Student: The target is the SOS-response repressor LexA from Roseobacteraceae: MDVDWFKKQQKIKDVTADKIAAEMGRARSAVSRIYSGEQKMSLDWARAFARALDLSLDEVLSHAGVLGEQDAKTVTPSLSDGDASPYKVHGDASNHRQLQIIEAMGGGRSGVEIWQVREPSLAFMGYMPGDAIAVDAHQSELTKAGDVVLAQIYEHSGGRARTILRRHEPPVLVAASPNPDDARTYVVDHNNVVIRGKVIASWRLQ

The starting binder is a nanobody: QVQLVESGGGLVQAEGSLRLSCLVSGDIFISSEKGWYRQAPGKQREFVARILIDGSPVYADSVRGRFTISKDNSKKTLYLQMGSLQPEDTAVYYCRLRGESLYWGQGTQVTVSS

Predicted structure:
């Protein structure tokens, strides 16, 4: 990591470490640990730096060096509307328990992402809004009939992907929902409809 | 402006090797998931290999152990080293970048003769 370059960007853009850490819901000490090398920059942290410093993600990544493992303690909100969003870890007393569960479900492993269910698209399979899901990107091209997947729809050039949660019945993605608007099926074509990963675990805190 | 340009295709005998390259113009190479897909005549496009943003490679079962995906961030180039080629590997090979947006190259023809 080219720490001097990042500190220079902070000065040029008049951005404090507190502002960068706030993009992740963390204290400035988290940024200090990244700068000291006690923690490698994760992809989620690289996005936070890019947003706070008004830089492209590629430019941040080109100075970040080797990326660390996914930060299970940090969830970056998605701007995409859809059936799921990146999981948020709240800063209350339950935070420690949530982080322990995430770690146990493989949230620190390469290719595993934590998402939160937002819509009842698979309610008839027991996936309810508020549930957490672990999504394995390594298995995105290896899913079989009956697997639950997180997929992305790319409808417009340069537009954000829309995220959907579906059962994979190759070549289609199907809902299991009381909502008739979810009846639309999608065909996986690797272009407009792309599987992001396989759901390998889900959990609900009460 | 983003462009993906594949090269390195051609005619090769069975059991031979080729190395494909995909040169990316644009400030999205590092931040995108990078992959190779192929399409044989009369068939749907299929997954070959990809590198996740964290650098982890993933392969289709049909190519595991024979193909190696790699990248060079400084050159903004994605590679596919193809070994032990068989006639069923004959296809147009496309590179794809996926992030907030999705981009394809024009394709490069690989033909494996028996």
């Amino acid at each position: 990591m080219d720490v001097d370059w990042f500190k220079k960007q902070q000065k040029i853009k008049d951005v404090t470490a507190d502002k960068i850490a706030a993009e992740m819901g963390r204290a400035r000490s988290a940024v200090s640990r990244i700068y000291s090398g006690e923690q490698k920059m994760s992809l989620d942290w690289a996005r936070a730096f890019a947003r706070a410093l008004d830089l492209s993600l590629d430019e941040v990544l080109s100075h970040a060096g080797v990326l660390g493992e996914q930060d299970a303690k940090t969830v970056t909100p998605s701007l995409s509307d859809g059936d799921a969003s990146p999981y948020k870890v709240h800063g209350d007393a339950s935070n420690h328990r949530q982080l322990q569960i995430i770690e146990a479900m493989g949230g620190g492993r390469s290719g595993v992402e934590i998402w939160q269910v937002r819509e009842p698209s698979l309610a008839f399979m027991g996936y309810m809004p508020g549930d957490a899901i672990a999504v394995d990107a390594h298995q995105s091209e290896l899913t079989k009939a009956g697997d639950v997947v997180l997929a992305q729809i790319y409808e417009h050039s340069g537009g954000r992907a829309r995220t959907i949660l579906r059962r994979h019945e190759p070549p289609v993605l199907v809902a299991a929902s009381p909502n008739p608007d979810d009846a639309r099926t999608y065909v996986v074509d690797h272009n407009n409809v792309v599987i992001r990963g396989k759901v390998i675990a889900s959990w609900r805190l009460q | 402006q983003v462009q993906l340009v594949e090269s390195g295709g051609g005619l090769v005998q069975a059991e031979g090797s080729l190395r494909l390259s995909c040169l990316v113009s644009g400030d999205i190479f590092i931040s995108s998931e990078k992959g190779w897909y192929r399409q044989a005549p009369g068939k749907q496009r299929e997954f070959v290999a990809r590198i996740l943003i964290d650098g982890s490679p993933v392969y289709a079962d049909s190519v595991r152990g024979r193909f190696t995906i790699s990248k060079d961030n400084s050159k903004k180039t994605l590679y596919l080293q193809m070994g032990s080629l068989q006639p069923e590997d004959t296809a147009v090979y496309y590179c794809r970048l996926r992030g907030e947006s999705l981009y394809w190259g024009q394709g490069t023809q690989v033909t494996v003769s028996s």

With residues numbered sequentially along each chain, not by an antibody scheme, how does it sit?

Tutor: All structures and binding outcomes here are predictions, with no measurements behind them. The binder's CDR1 backbone hydrogen-bonds to target Asp58. In CDR2, Arg50 bonds to target Ala137 and Ser140, while nearby side chains cover target His138. CDR3 lies against target Tyr154, with binder Arg98 close to the like-charged target Arg196. Framework Tyr37, Phe47 and Trp104 meet a patch formed by target Glu141, His190 and Asn191.

Student: What does Ile53Ser+Arg98Tyr+Glu100Gly do?

Tutor: Predicted binding is reduced from the start. Binder Ile53 had rested on target Leu43, and binder Arg98 had bonded to target Gln152 and lain against Tyr154 and Val194. Binder Glu100 only grazed the target. No reliable pose emerges, so the new contacts and the mutation responsible are unknown.

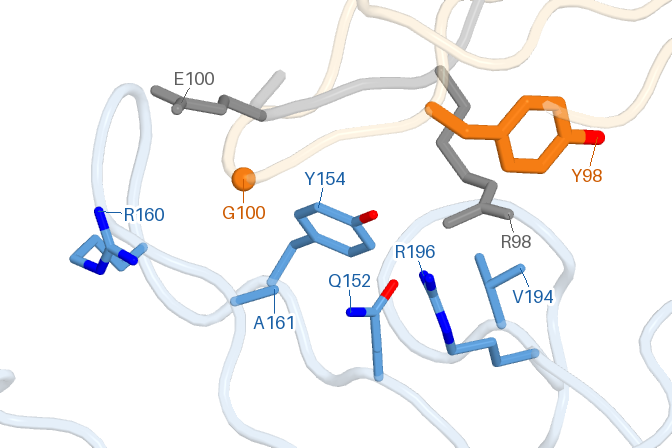
Arg98Tyr and Glu100Gly, with old side chains gray and new ones orange, near target Gln152, Tyr154 and Arg196 in blue. These views use one predicted model apiece and draw its polar contacts as dashes; only those that persist from model to model count as bonds in the text.

Student: And Arg96Ile+Arg98Gly+Ser101Asp?

Tutor: It scores far below the starting design. It removes binder Arg96, which bonded to the backbone of target His190, along with the Arg98 side chain, and puts a charge where binder Ser101 touched target Gly158. Those losses may explain the drop, but the design cannot be placed with confidence.

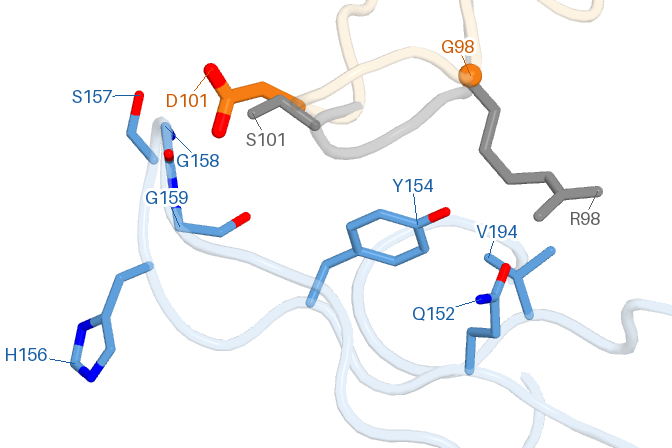
Arg98Gly and Ser101Asp, laid onto the earlier pose, near target Gln152, Tyr154 and Gly158.

Student: How about Ile53Pro+Leu102Val?

Tutor: It is a better predicted binder and becomes the best design so far. Binder Pro53 gives up isoleucine's contact with target Leu43, and the shorter Val102 keeps target Tyr154 but not Asn191. Elsewhere, binder Asp54 gains a hydrogen bond to target His138 and binder Val58 reaches target Leu142, though binder Ser56 loses its bond to target Ser110. CDR2 may settle more favorably, but this design alone cannot credit either mutation.

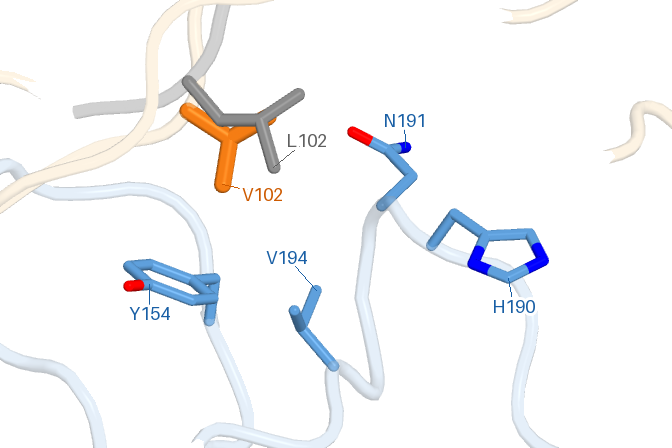
Leu102Val beside target Tyr154, His190 and Asn191.

Student: With those kept, what does Arg98Leu do?

Tutor: Predicted binding is improved, and Leu98 is carried forward. Arginine hydrogen-bonded to target Gln152 and Tyr154, but held a positive charge beside target Arg196. Leucine forgoes those bonds, stays against Tyr154 and Val194, and also leans on Arg196, which now forms a salt bridge with binder Glu33. Relief of the repulsion probably outweighs the lost bonds.

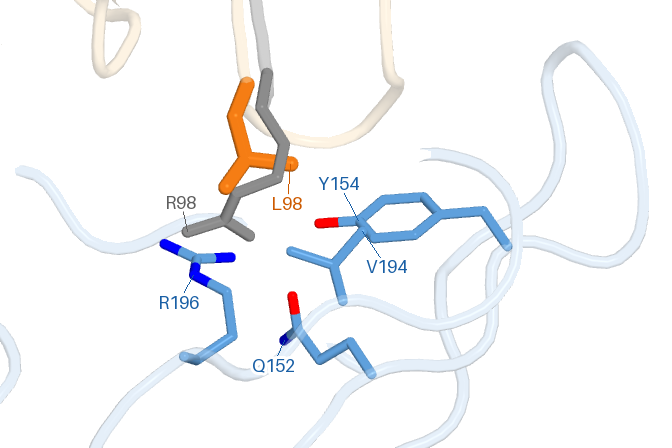
Arg98Leu among target Gln152, Tyr154, Val194 and Arg196.

Student: What happens with Phe29Val?

Tutor: Predicted binding is much weaker than for the best design so far. Binder Phe29 only brushed target Asp58, and valine makes no lasting contact, so direct contacts explain little. The pose shifts, however, breaking the bridge from binder Glu33 to target Arg196 and parting binder Ile30 from target Leu67. Phenylalanine may help shape CDR1.

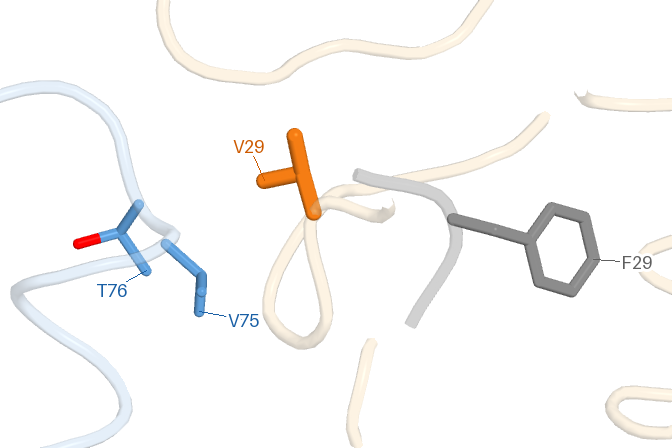
Phe29Val, with the old binder laid onto the new pose, near target Val75 and Thr76.

Student: And Val102Leu, restoring the original residue?

Tutor: That is expected to reduce affinity, so Val102 stays. In this background both side chains touch target Tyr154 and Asn191. With leucine, binder Tyr37 no longer rests on target Glu141, although other contacts appear. This single mutation shows a predicted preference for valine, perhaps because its smaller size lets the nearby framework sit closer.

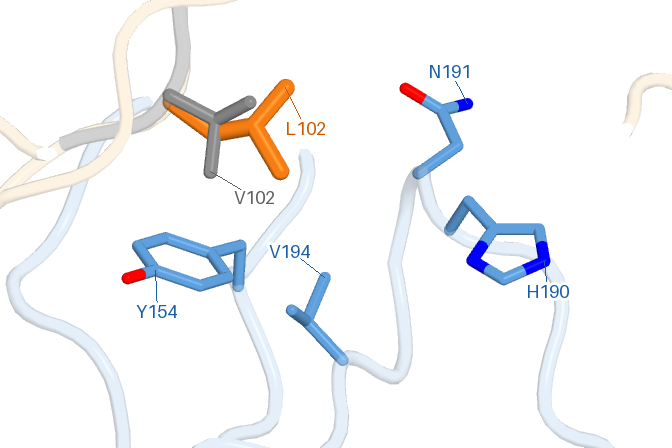
Val102Leu next to target Tyr154, Asn191 and Val194.

Student: How does Val58Leu fare?

Tutor: It scores below the best design so far. Valine touched target Leu142, while leucine also reaches target Glu141, and binder Tyr37 loses its packing there. The longer side chain may intrude on that framework contact, a cost that new contacts elsewhere apparently do not repay.

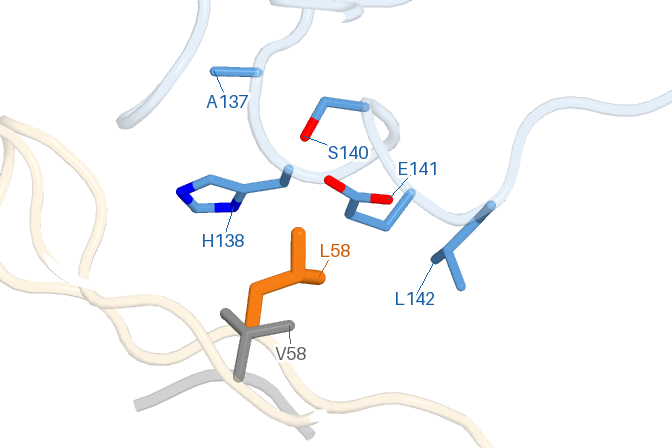
Val58Leu near target His138, Glu141 and Leu142.

Student: What about Asp54Lys+Ser56Asp+Val58Ile?

Tutor: It is a poorer predicted binder. Binder Asp54 hydrogen-bonded to target Ser110 and His138, whereas lysine merely skims the region around target Gln70 in a shifted pose. Binder Asp56, like serine, hardly meets target His138, and binder Ile58 touches His138 as well as Leu142. Reversing the charge at position 54 could be the cost, but the mutations are not separated.

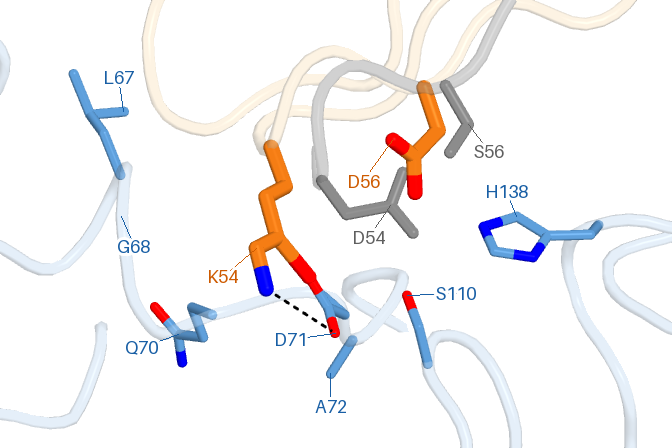
Asp54Lys and Ser56Asp with target Gln70, Asp71, Ser110 and His138.

Student: And Asp54Asn+Arg96Tyr?

Tutor: Predicted binding is greatly reduced. The nanobody adopts a different pose, with its Asn54 against target Tyr154 instead of aspartate's partners, Ser110 and His138. Binder Tyr96 finds no stable partner, whereas arginine bonded to the backbone of target His190. Changing both polar anchors plausibly unsettles the original arrangement.

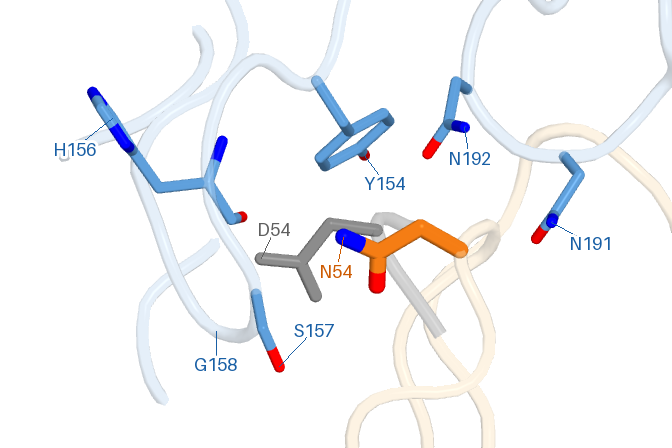
Asp54Asn, with the old binder laid onto the new pose, near target Tyr154, His156 and Asn191.

Student: What comes of Phe29Ala+Arg50Asn+Arg96Tyr?

Tutor: It scores far below the best design so far. Binder Arg50 had bonded to target Ser140 and binder Arg96 to target His190, and the CDR1 phenylalanine goes too. Any of these losses could matter, and without a dependable pose the replacements' contacts are unknown.

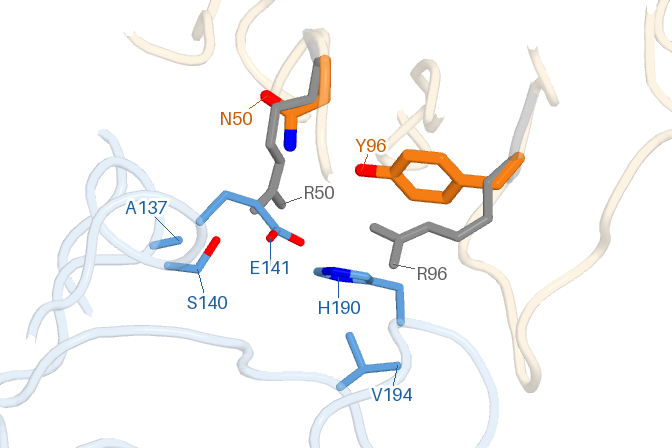
Arg50Asn and Arg96Tyr, laid onto the earlier pose, near target Ser140, Glu141 and His190.

Student: How about Ile30Asp+Leu52Ile+Tyr59Asp?

Tutor: It is a much poorer predicted binder. Binder Ile30 lay against target Asp58 and Leu67 and bonded to Asp58 through its backbone. Aspartate there holds no contact, possibly because the two acids repel. Binder Ile52 keeps target His138 and adds Ala137, while binder Asp59 lacks even tyrosine's light touch on target Leu142. The pose shifts, and the blame cannot be assigned to one mutation.

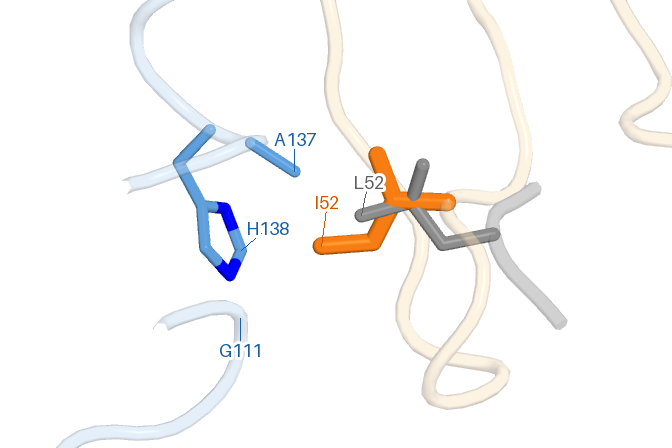
Leu52Ile, with the old binder laid onto the new pose, beside target Gly111, Ala137 and His138.

Student: What does Gly99Thr do?

Tutor: Predicted binding is essentially unchanged, and Gly99 stays. Glycine's backbone bond to target Tyr154 gives way to glancing contacts with target Pro77, Tyr154 and Arg196, and binder Leu98 leaves target Val194. The contacts do not explain why these losses cost so little.

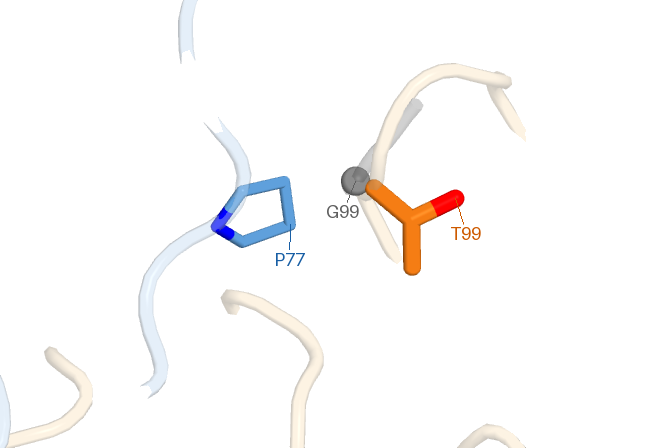
Gly99Thr near target Pro77.

Student: And Pro53Tyr+Asp54Ser?

Tutor: It scores about level with the best design so far and is not kept. Binder Pro53 scarcely reached target Leu67, whereas tyrosine rests on target Val75. Binder Ser54 sits against target Ala72 without aspartate's bonds to Ser110 and His138. New packing may offset the lost bonds, so Asp54 appears replaceable in some settings.

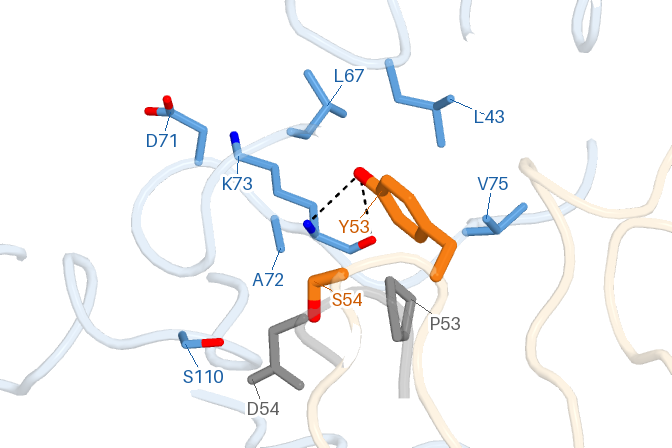
Pro53Tyr and Asp54Ser among target Leu67, Ala72, Val75 and Ser110.

Student: What happens with Phe29Ile?

Tutor: Predicted binding is weaker. Phenylalanine's faint contact with target Asp58 disappears, and isoleucine gains no steady one. As with valine, the cause may lie within the binder's loop, which could favor an aromatic ring over a side chain that branches near the backbone.

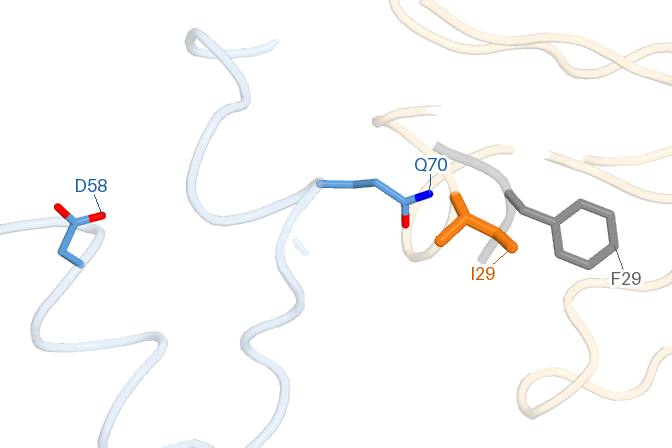
Phe29Ile near target Asp58 and Gln70.

Student: How does Leu52Met+Ser56Ile+Leu98Ile fare?

Tutor: Predicted binding is stronger, making this the best design so far. Binder Met52 keeps leucine's contact with target His138, and binder Ile56 now presses on that residue, which serine hardly reached. Binder Ile98 retains target Tyr154 and Arg196 but not Val194, and binder Arg50 regains a bond to the backbone of target Ala137. Fuller nonpolar cover of His138 is a plausible reason, though no mutation is isolated.

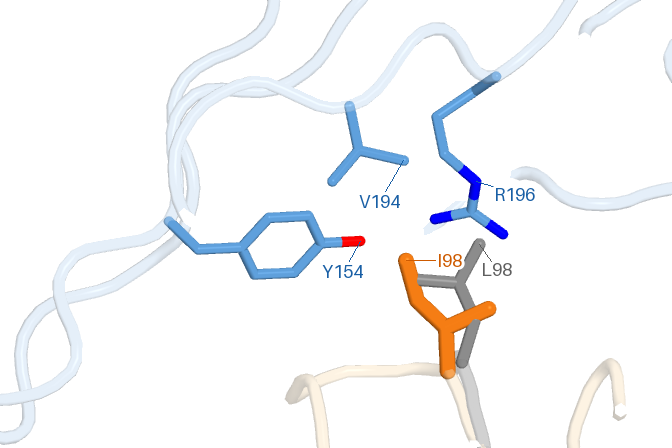
Leu98Ile beside target Tyr154, Val194 and Arg196.

Student: Which design is best overall?

Tutor: That one, a far better predicted binder than the start: QVQLVESGGGLVQAEGSLRLSCLVSGDIFISSEKGWYRQAPGKQREFVARIMPDGIPVYADSVRGRFTISKDNSKKTLYLQMGSLQPEDTAVYYCRLIGESVYWGQGTQVTVSS

It carries Leu52Met+Ile53Pro+Ser56Ile+Arg98Ile+Leu102Val. Its confidently modelled interface includes salt bridges from binder Glu33, Lys76, Arg96 and Glu100 to target Arg196, Asp58, Glu141 and Arg47, respectively.

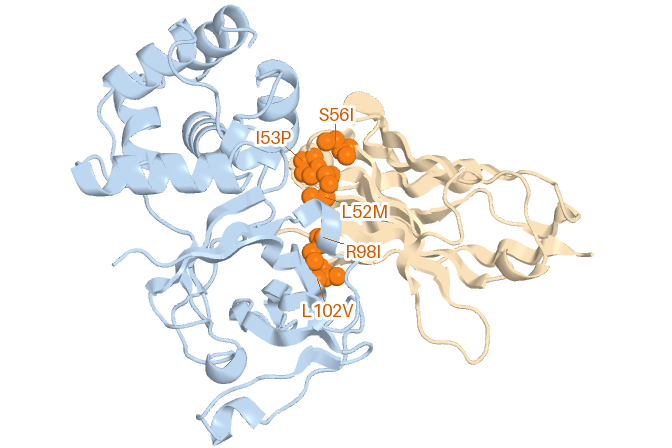
The whole final complex, with the target pale blue, the binder pale orange and side chains that differ from the start as orange spheres.

Student: So what does this target want from a binder?

Tutor: The predictions favor an uncharged, aliphatic side chain at binder position 98, against target Tyr154 and Arg196, and valine over leucine at binder positions 58 and 102. They favor keeping binder Phe29 despite its sparse contacts. Less certainly, because these mutations came in groups, they favor nonpolar residues at binder positions 52 and 56 around target His138, binder Ile30 by target Asp58, and binder Arg50 and Arg96 bonding to target Ser140 and His190. Framework Tyr37, Phe47 and Trp104 also carry the modelled interface, though no mutation tests them.

They disfavor a positive charge beside target Arg196, and valine or isoleucine at binder position 29. An acid at binder position 30 and replacement of Arg96 are also worth avoiding, since each appears only in combinations with much weaker predicted binding.